# A nanobody against the PB1 domain of rat NBR1

A methionine projects from a helix in the PB1 domain of rat Next to BRCA1 gene 1 protein (NBR1), offering a flexible, nonpolar surface between a strand and a polar loop. The nanobody studied here is modelled over this site. All structures below are computed, and every effect on binding is a prediction rather than a measurement.

Target sequence: QVTLNVTFKNETQSFLVSDPENTTWADVEAMVKVSFDLNTIQIKYLDEENEEISINSQGEYEEALKMANIKQGNQLQMQVHEG

Starting nanobody: QLQLVESGGGLVQAGGSLRLSCTASGRTGYMGWFRQGPGKEREFVARINRSGSLTYYADSVKGRFTISRDNAKNTLYLQMNSLKSEDTAVYYCAALKNPYYGGANAYDSWGKGTRVTVSS

Predicted structure:
Amino acid sequence: QVTLNVTFKNETQSFLVSDPENTTWADVEAMVKVSFDLNTIQIKYLDEENEEISINSQGEYEEALKMANIKQGNQLQMQVHEG
Amino acid sequence: QLQLVESGGGLVQAGGSLRLSCTASGRTGYMGWFRQGPGKEREFVARINRSGSLTYYADSVKGRFTISRDNAKNTLYLQMNSLKSEDTAVYYCAALKNPYYGGANAYDSWGKGTRVTVSS
């Protein structure tokens, strides 16, 4: 139901979250690590004004999902940094 | 050691459908399907988290294949529709024992594979 468009360097992968209430931030973080072959990551998303906002907790992730639902057509643009 | 057994492979005509199954001997976290075509390296097909709510597909199969799982049966599925000759491969089931350690190439259990042949 929500698509996470996750970019690391020049590679973007799209993850489908079919049931957001049953998908935790920990699950998303693990999927990103496995998918990009990374160990330590920092994830940020772009808000409606194209400003980067860090996600460091379940609550921040839930706020990002709410914004994506209301303002971005169930899409979330995310950037991954190693380290 | 976790054991993974694939089934459901076979011969199918292009445009047809096939459903693969993979039964695990115990509880699994993230699971995925990989395939290896003749003379090619093994390639990623699809991945799913434990609850089934988070999935990812290779571009070559997106829209045609569906990954799913039934945790009560410790079974992973791959529904393959609109099959093409380039889908001919040995399909492997893989599992990550601990979903909290997502390091490089973290799939640590693999099945022996099931062969899918798509004829024209």

Residues are numbered sequentially along each chain, not by an antibody convention. The methionine is target M31, and binder Y30, R47 and L54 surround it in the starting complex. Each round tests a substitution against the baseline, the best design so far.

## CDR2 along the target's strand and helix

In round 1, S53H is predicted to weaken binding. Binder S53 hydrogen-bonds through its backbone to target S18, rests against D19 and hydrogen-bonds to T23. The histidine variant has no reliable pose, so its contacts are unknown, but a bulky ring may not fit where serine tucks against this target loop. S53 stays.

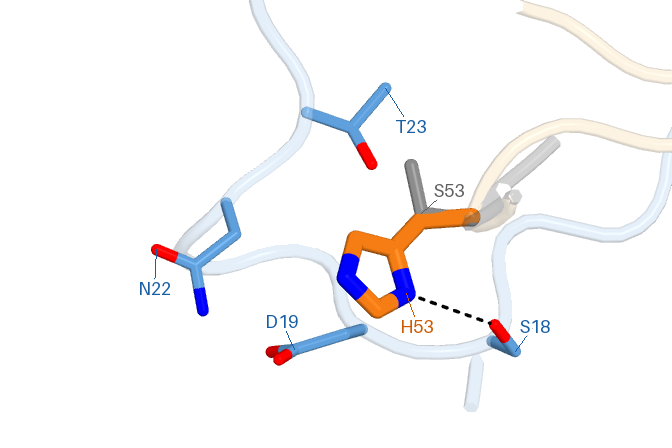
S53H beside target S18, D19, N22 and T23, with the old side chain in gray, the new one in orange and target residues in blue. These views use one predicted model apiece and draw its polar contacts as dashes; the discussion ignores those that don't recur across predictions.

Round 2 tests T55A, which is expected to be a weaker binder. Binder T55 pairs its backbone with that of target L16. Alanine could in principle make the same hydrogen bond, yet the variant cannot be placed with confidence. Threonine's preference for an extended backbone may help hold the pairing, and it is retained.

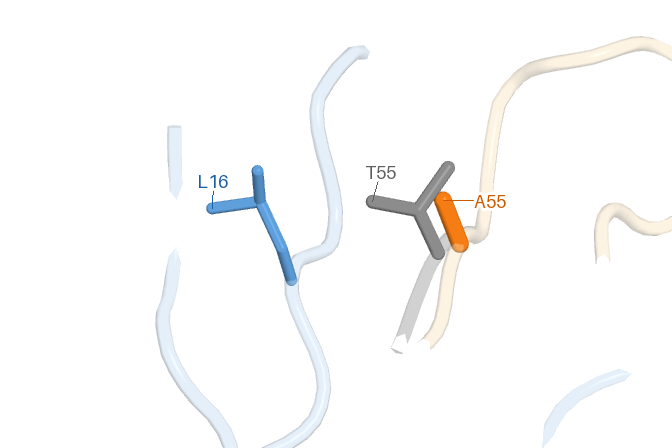
T55A next to target L16.

L54T, in round 3, is predicted to destabilize the complex greatly. Binder L54 lies against target T23, D27, V28 and M31, where a loop meets the helix. With threonine, no dependable arrangement emerges. A shorter, more polar side chain probably leaves this surface poorly covered, and the baseline keeps leucine.

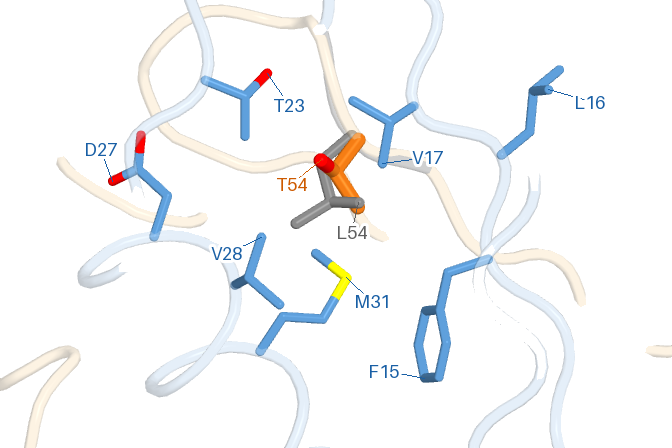
L54T among target F15, V17, T23, D27, V28 and M31.

Round 4 introduces T55P and is predicted to weaken binding. Proline lacks the amide hydrogen that a strand can donate, which could disrupt pairing with target L16, although the new pose is too uncertain to show this. Together with alanine, it suggests that the position prefers a strand-forming residue. T55 remains.

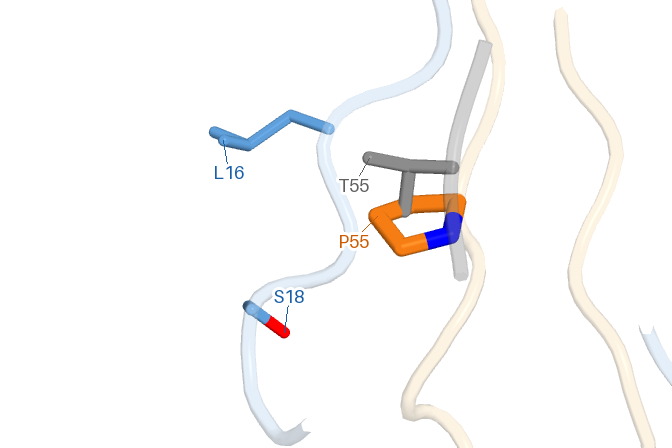
T55P near target L16 and S18.

## The end of the helix and the flanking loops

In round 5, G102F is expected to give a much weaker binder. Binder G102, in CDR3, only grazes target K33, V34 and L38, and the phenylalanine variant has no trustworthy placement. There may be no room for a ring, or the loop may need glycine's backbone freedom. The substitution is dropped.

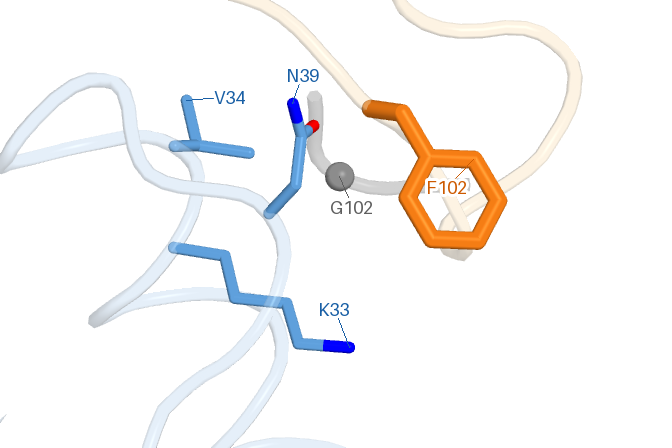
G102F laid onto the earlier design's pose, with target K33, V34 and N39.

R47D, in round 6, is predicted to weaken binding sharply. At the base of CDR2, binder R47 lies across target M31 and V34 and hydrogen-bonds to S35. The aspartate variant's contacts cannot be assigned, but its short, oppositely charged side chain is unlikely to supply either the packing or the reach. Arginine stays.

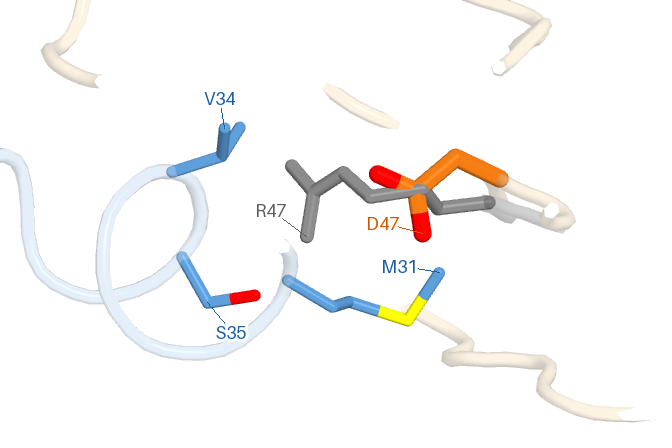
R47D facing target M31, V34 and S35.

Round 7 tries A104R, with no appreciable change in predicted binding. Binder A104 touches target D37 and hydrogen-bonds to it through the backbone. Arginine keeps the touch but loses the bond, and bringing opposite charges together yields no evident gain. The baseline is unchanged.

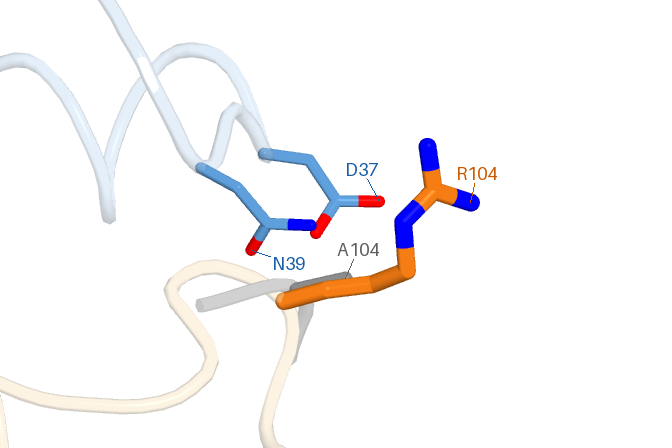
A104R beside target D37 and N39.

With G52D in round 8, the complex is predicted to be about as stable as before. Glycine and aspartate both merely brush target S18, so the added carboxylate seems to have little to interact with. It is not carried forward.

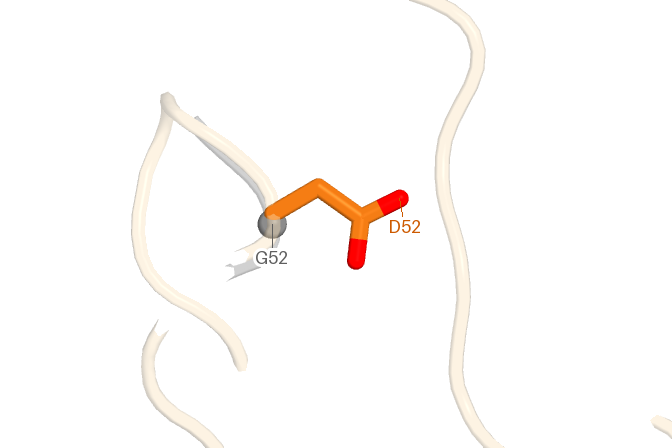
G52D, with no target residue close enough to be drawn.

## CDR1 on the helix and the edge of CDR2

In round 9, Y30L is predicted to strengthen binding greatly. Binder Y30 sits on target A30 and M31 and hydrogen-bonds to the backbone of D27. Leucine gives up that bond, keeps the packing and extends it to target V34. Elsewhere, binder Y56 gains contact with target S14, while the backbone of binder A104 trades its bond to target D37 for bonds to N39 and the backbone of L38.

A compact aliphatic side chain appears to suit this nonpolar helix face, and may let the whole nanobody settle differently. Y30L enters the baseline.

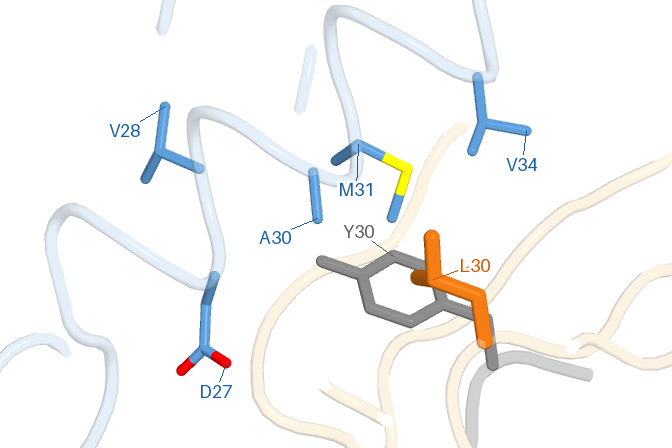
Y30L against target D27, V28, A30, M31 and V34.

Round 10 adds R50G and leaves predicted binding essentially level. Neither arginine nor glycine holds a lasting contact with the target, which suggests that this binder side chain contributes little to the interface. R50 is retained.

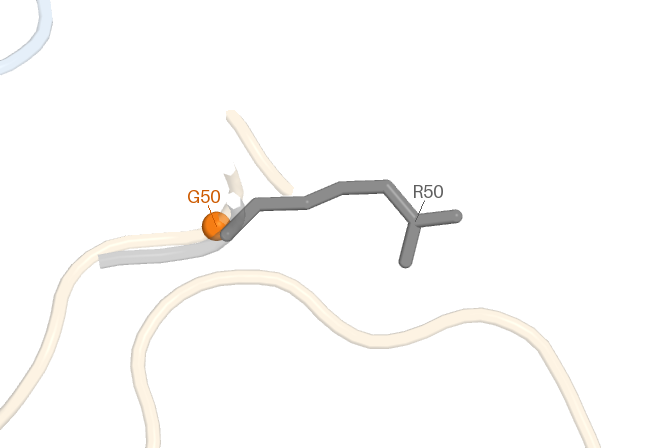
R50G, with no target residue within drawing distance.

## CDR3 across the helix and adjoining loop

A106M, in round 11, is predicted to destabilize the complex severely. Binder A106 scarcely reaches target V34, whereas methionine presses against it. However, binder L54 loses target D27, binder Y56 loses target S14, and binder A104 loses its backbone bond to target L38. The extra bulk plausibly shifts the nanobody, gaining a local contact at a wider cost. Alanine stays.

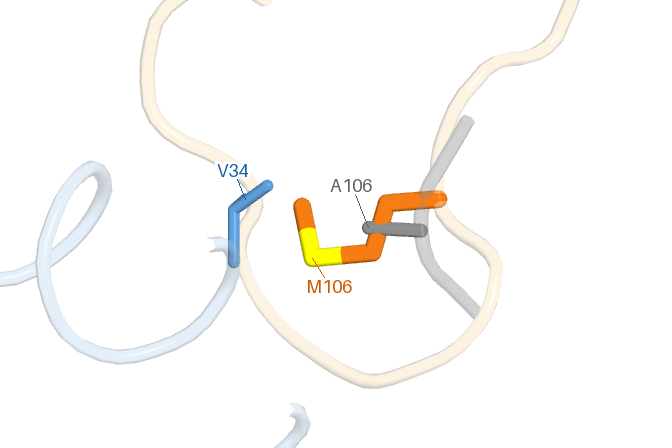
A106M next to target V34.

Round 12 tests A104T, which is expected to be a weaker binder. Binder A104 now rests on target D37 and makes backbone hydrogen bonds to L38 and N39. Threonine only skims the latter residues, and binder N105 also loses its backbone bond to target D37. Branching close to the main chain may disturb the fit between these loops. The substitution is set aside.

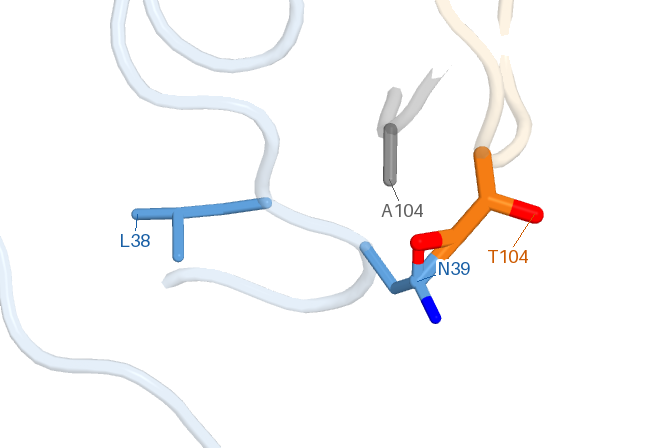
A104T with target L38 and N39, the old binder laid onto the new pose.

Round 13 revisits A104R on the Y30L baseline, and predicted stability is again about the same. Arginine packs against target D37, forms a salt bridge with it and hydrogen-bonds to its backbone. The bond to target N39 survives, but the backbone pairing with L38 does not. These gains and losses may cancel, and A104 stays. Since arginine is tolerated, size alone is unlikely to explain the threonine result.

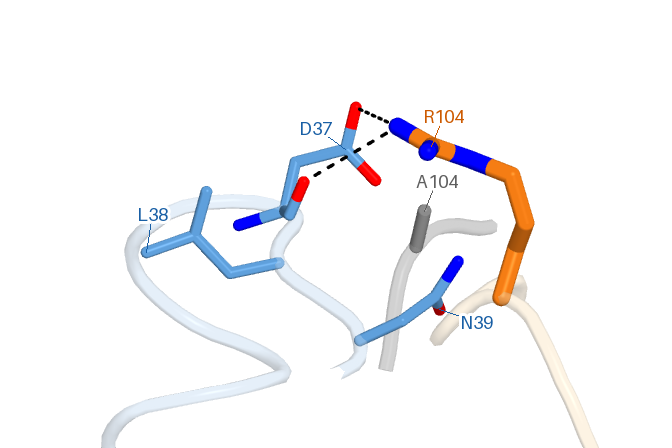
A104R alongside target D37, L38 and N39.

In round 14, N105W is predicted to weaken binding. Binder N105 hydrogen-bonds through its backbone to target D37, while tryptophan instead spreads over target A30, K33, V34 and N39. Binder A104 loses its packing on target D37 and its pairing with L38, and binder Y56 leaves target S14. The broad aromatic contact apparently does not repay the disturbed loop bonds, so asparagine remains.

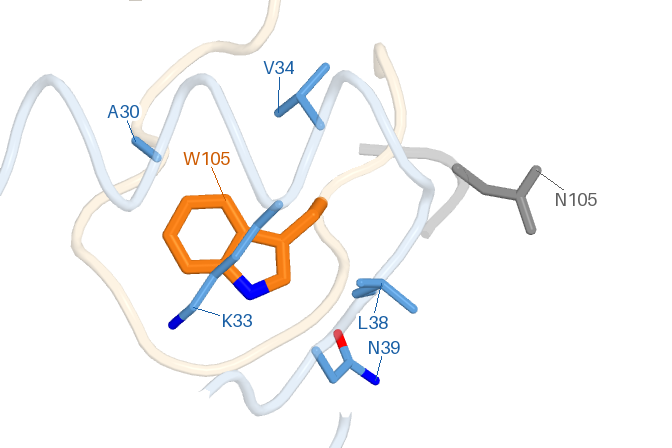
N105W with target A30, K33, V34, L38 and N39, the old binder laid onto the new pose.

## The helix face and the neighboring strand

L30P, in round 15, is expected to make a far weaker binder. Binder L30 covers target A30, M31 and V34, but proline hardly reaches M31. Binder L54 exchanges target T23 for F15, and binder A104 loses its bond to target N39. Proline is probably too short to cover the helix and may also reshape CDR1. The advantage of leucine over tyrosine thus seems to involve more than smaller size, and L30 is kept.

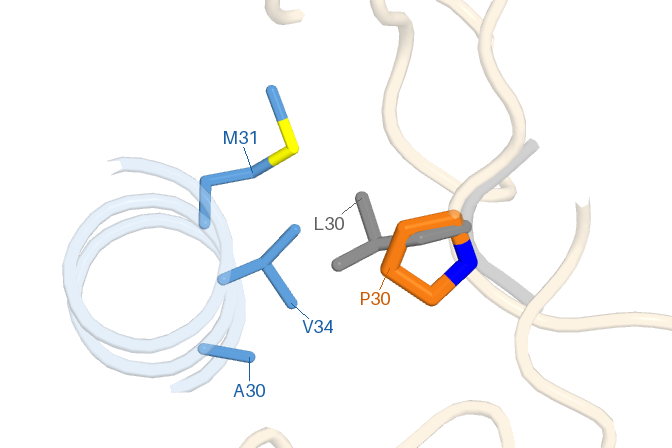
L30P opposite target A30, M31 and V34.

Round 16 brings Y107N, which is predicted to destabilize the complex. Binder Y107 leans on target V34, whereas asparagine makes no persistent contact. Binder L96 now meets that valine, but binder L54 loses target V17, and binder A104 loses its packing on target D37 and its bond to L38. The aromatic ring may both cover the helix and support CDR3. Tyrosine stays.

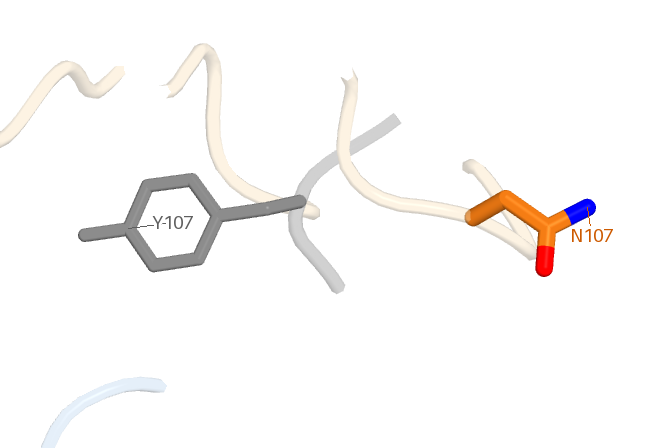
Y107N, with the old binder laid onto the new pose and no target residue near enough to be drawn.

In round 17, N49K is predicted to weaken binding substantially. Binder N49 makes only glancing contact with target D27 and M31. Lysine might seem a natural partner for the aspartate, but the variant has no credible pose. The contacts do not explain so large a loss, though crowding or a change in CDR2 shape is possible. N49 is retained.

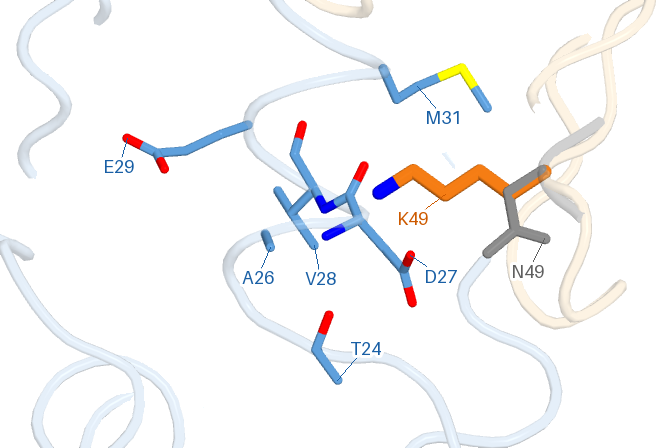
N49K laid onto the earlier design's pose, with target T24, A26, D27, V28, E29 and M31.

Y56V, in round 18, is predicted to stabilize the complex greatly. Binder Y56 lies along target Q13, S14 and F15 on the strand. Valine keeps only F15 of these and adds target M31 on the helix. Binder L54 also gains target F15, while binder S53 lets go of target D19. Valine's compact, strand-favoring side chain may allow closer nonpolar packing between the target's strand and helix. Y56V is carried forward.

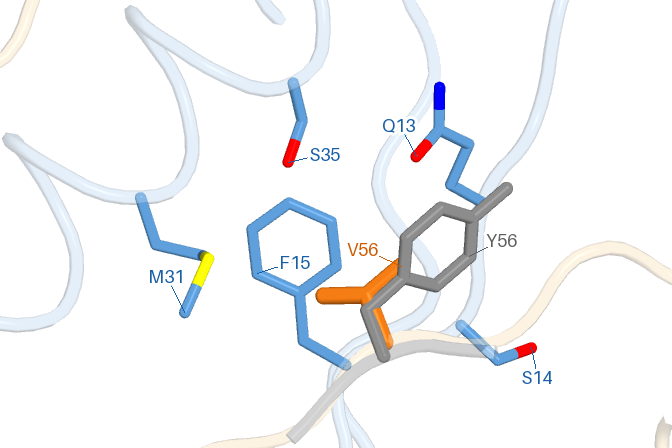
Y56V among target Q13, S14, F15, M31 and S35.

## The whole interface

The best design combines Y30L and Y56V. It is expected to be a much stronger binder than the starting nanobody, and its interface is modelled with confidence.

Final nanobody: QLQLVESGGGLVQAGGSLRLSCTASGRTGLMGWFRQGPGKEREFVARINRSGSLTVYADSVKGRFTISRDNAKNTLYLQMNSLKSEDTAVYYCAALKNPYYGGANAYDSWGKGTRVTVSS

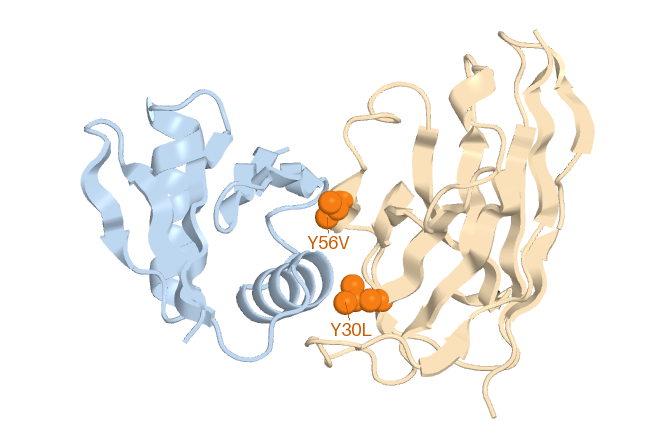
The whole final complex, with the target in pale blue, the binder in pale orange and the side chains changed by Y30L and Y56V as orange spheres.

The predictions favor a nonpolar core centered on target M31. Binder L30 covers target M31 and V34, binder V56 bridges target F15 and M31, and binder L54 reaches across target F15, V17, T23, D27, V28 and M31. Branched aliphatic side chains suit these positions, with leucine at 30 and valine at 56 preferred to tyrosine. Binder position 47 favors a long arginine that lies on the helix and hydrogen-bonds to target S35.

On either side of this core, the predictions favor residues that preserve backbone hydrogen bonds. The binder's small S53 and strand-forming T55 pair with target S18 and L16, flanked by binder Y57 on target L16 and binder K62 at target S14. Binder A104 and N105 hold the target loop from D37 to N39, while the aromatic binder Y107 covers target V34.

In the binder, R50G, G52D and A104R appear tolerated but bring no predicted benefit. The predictions argue against bulkier residues at 49, 53, 102, 105 and 106, against proline at 30 or 55, and against alanine at 55 or threonine at 104. They also disfavor short polar replacements at 47, 54 and 107, where the side chain needs enough reach and nonpolar surface to meet the helix.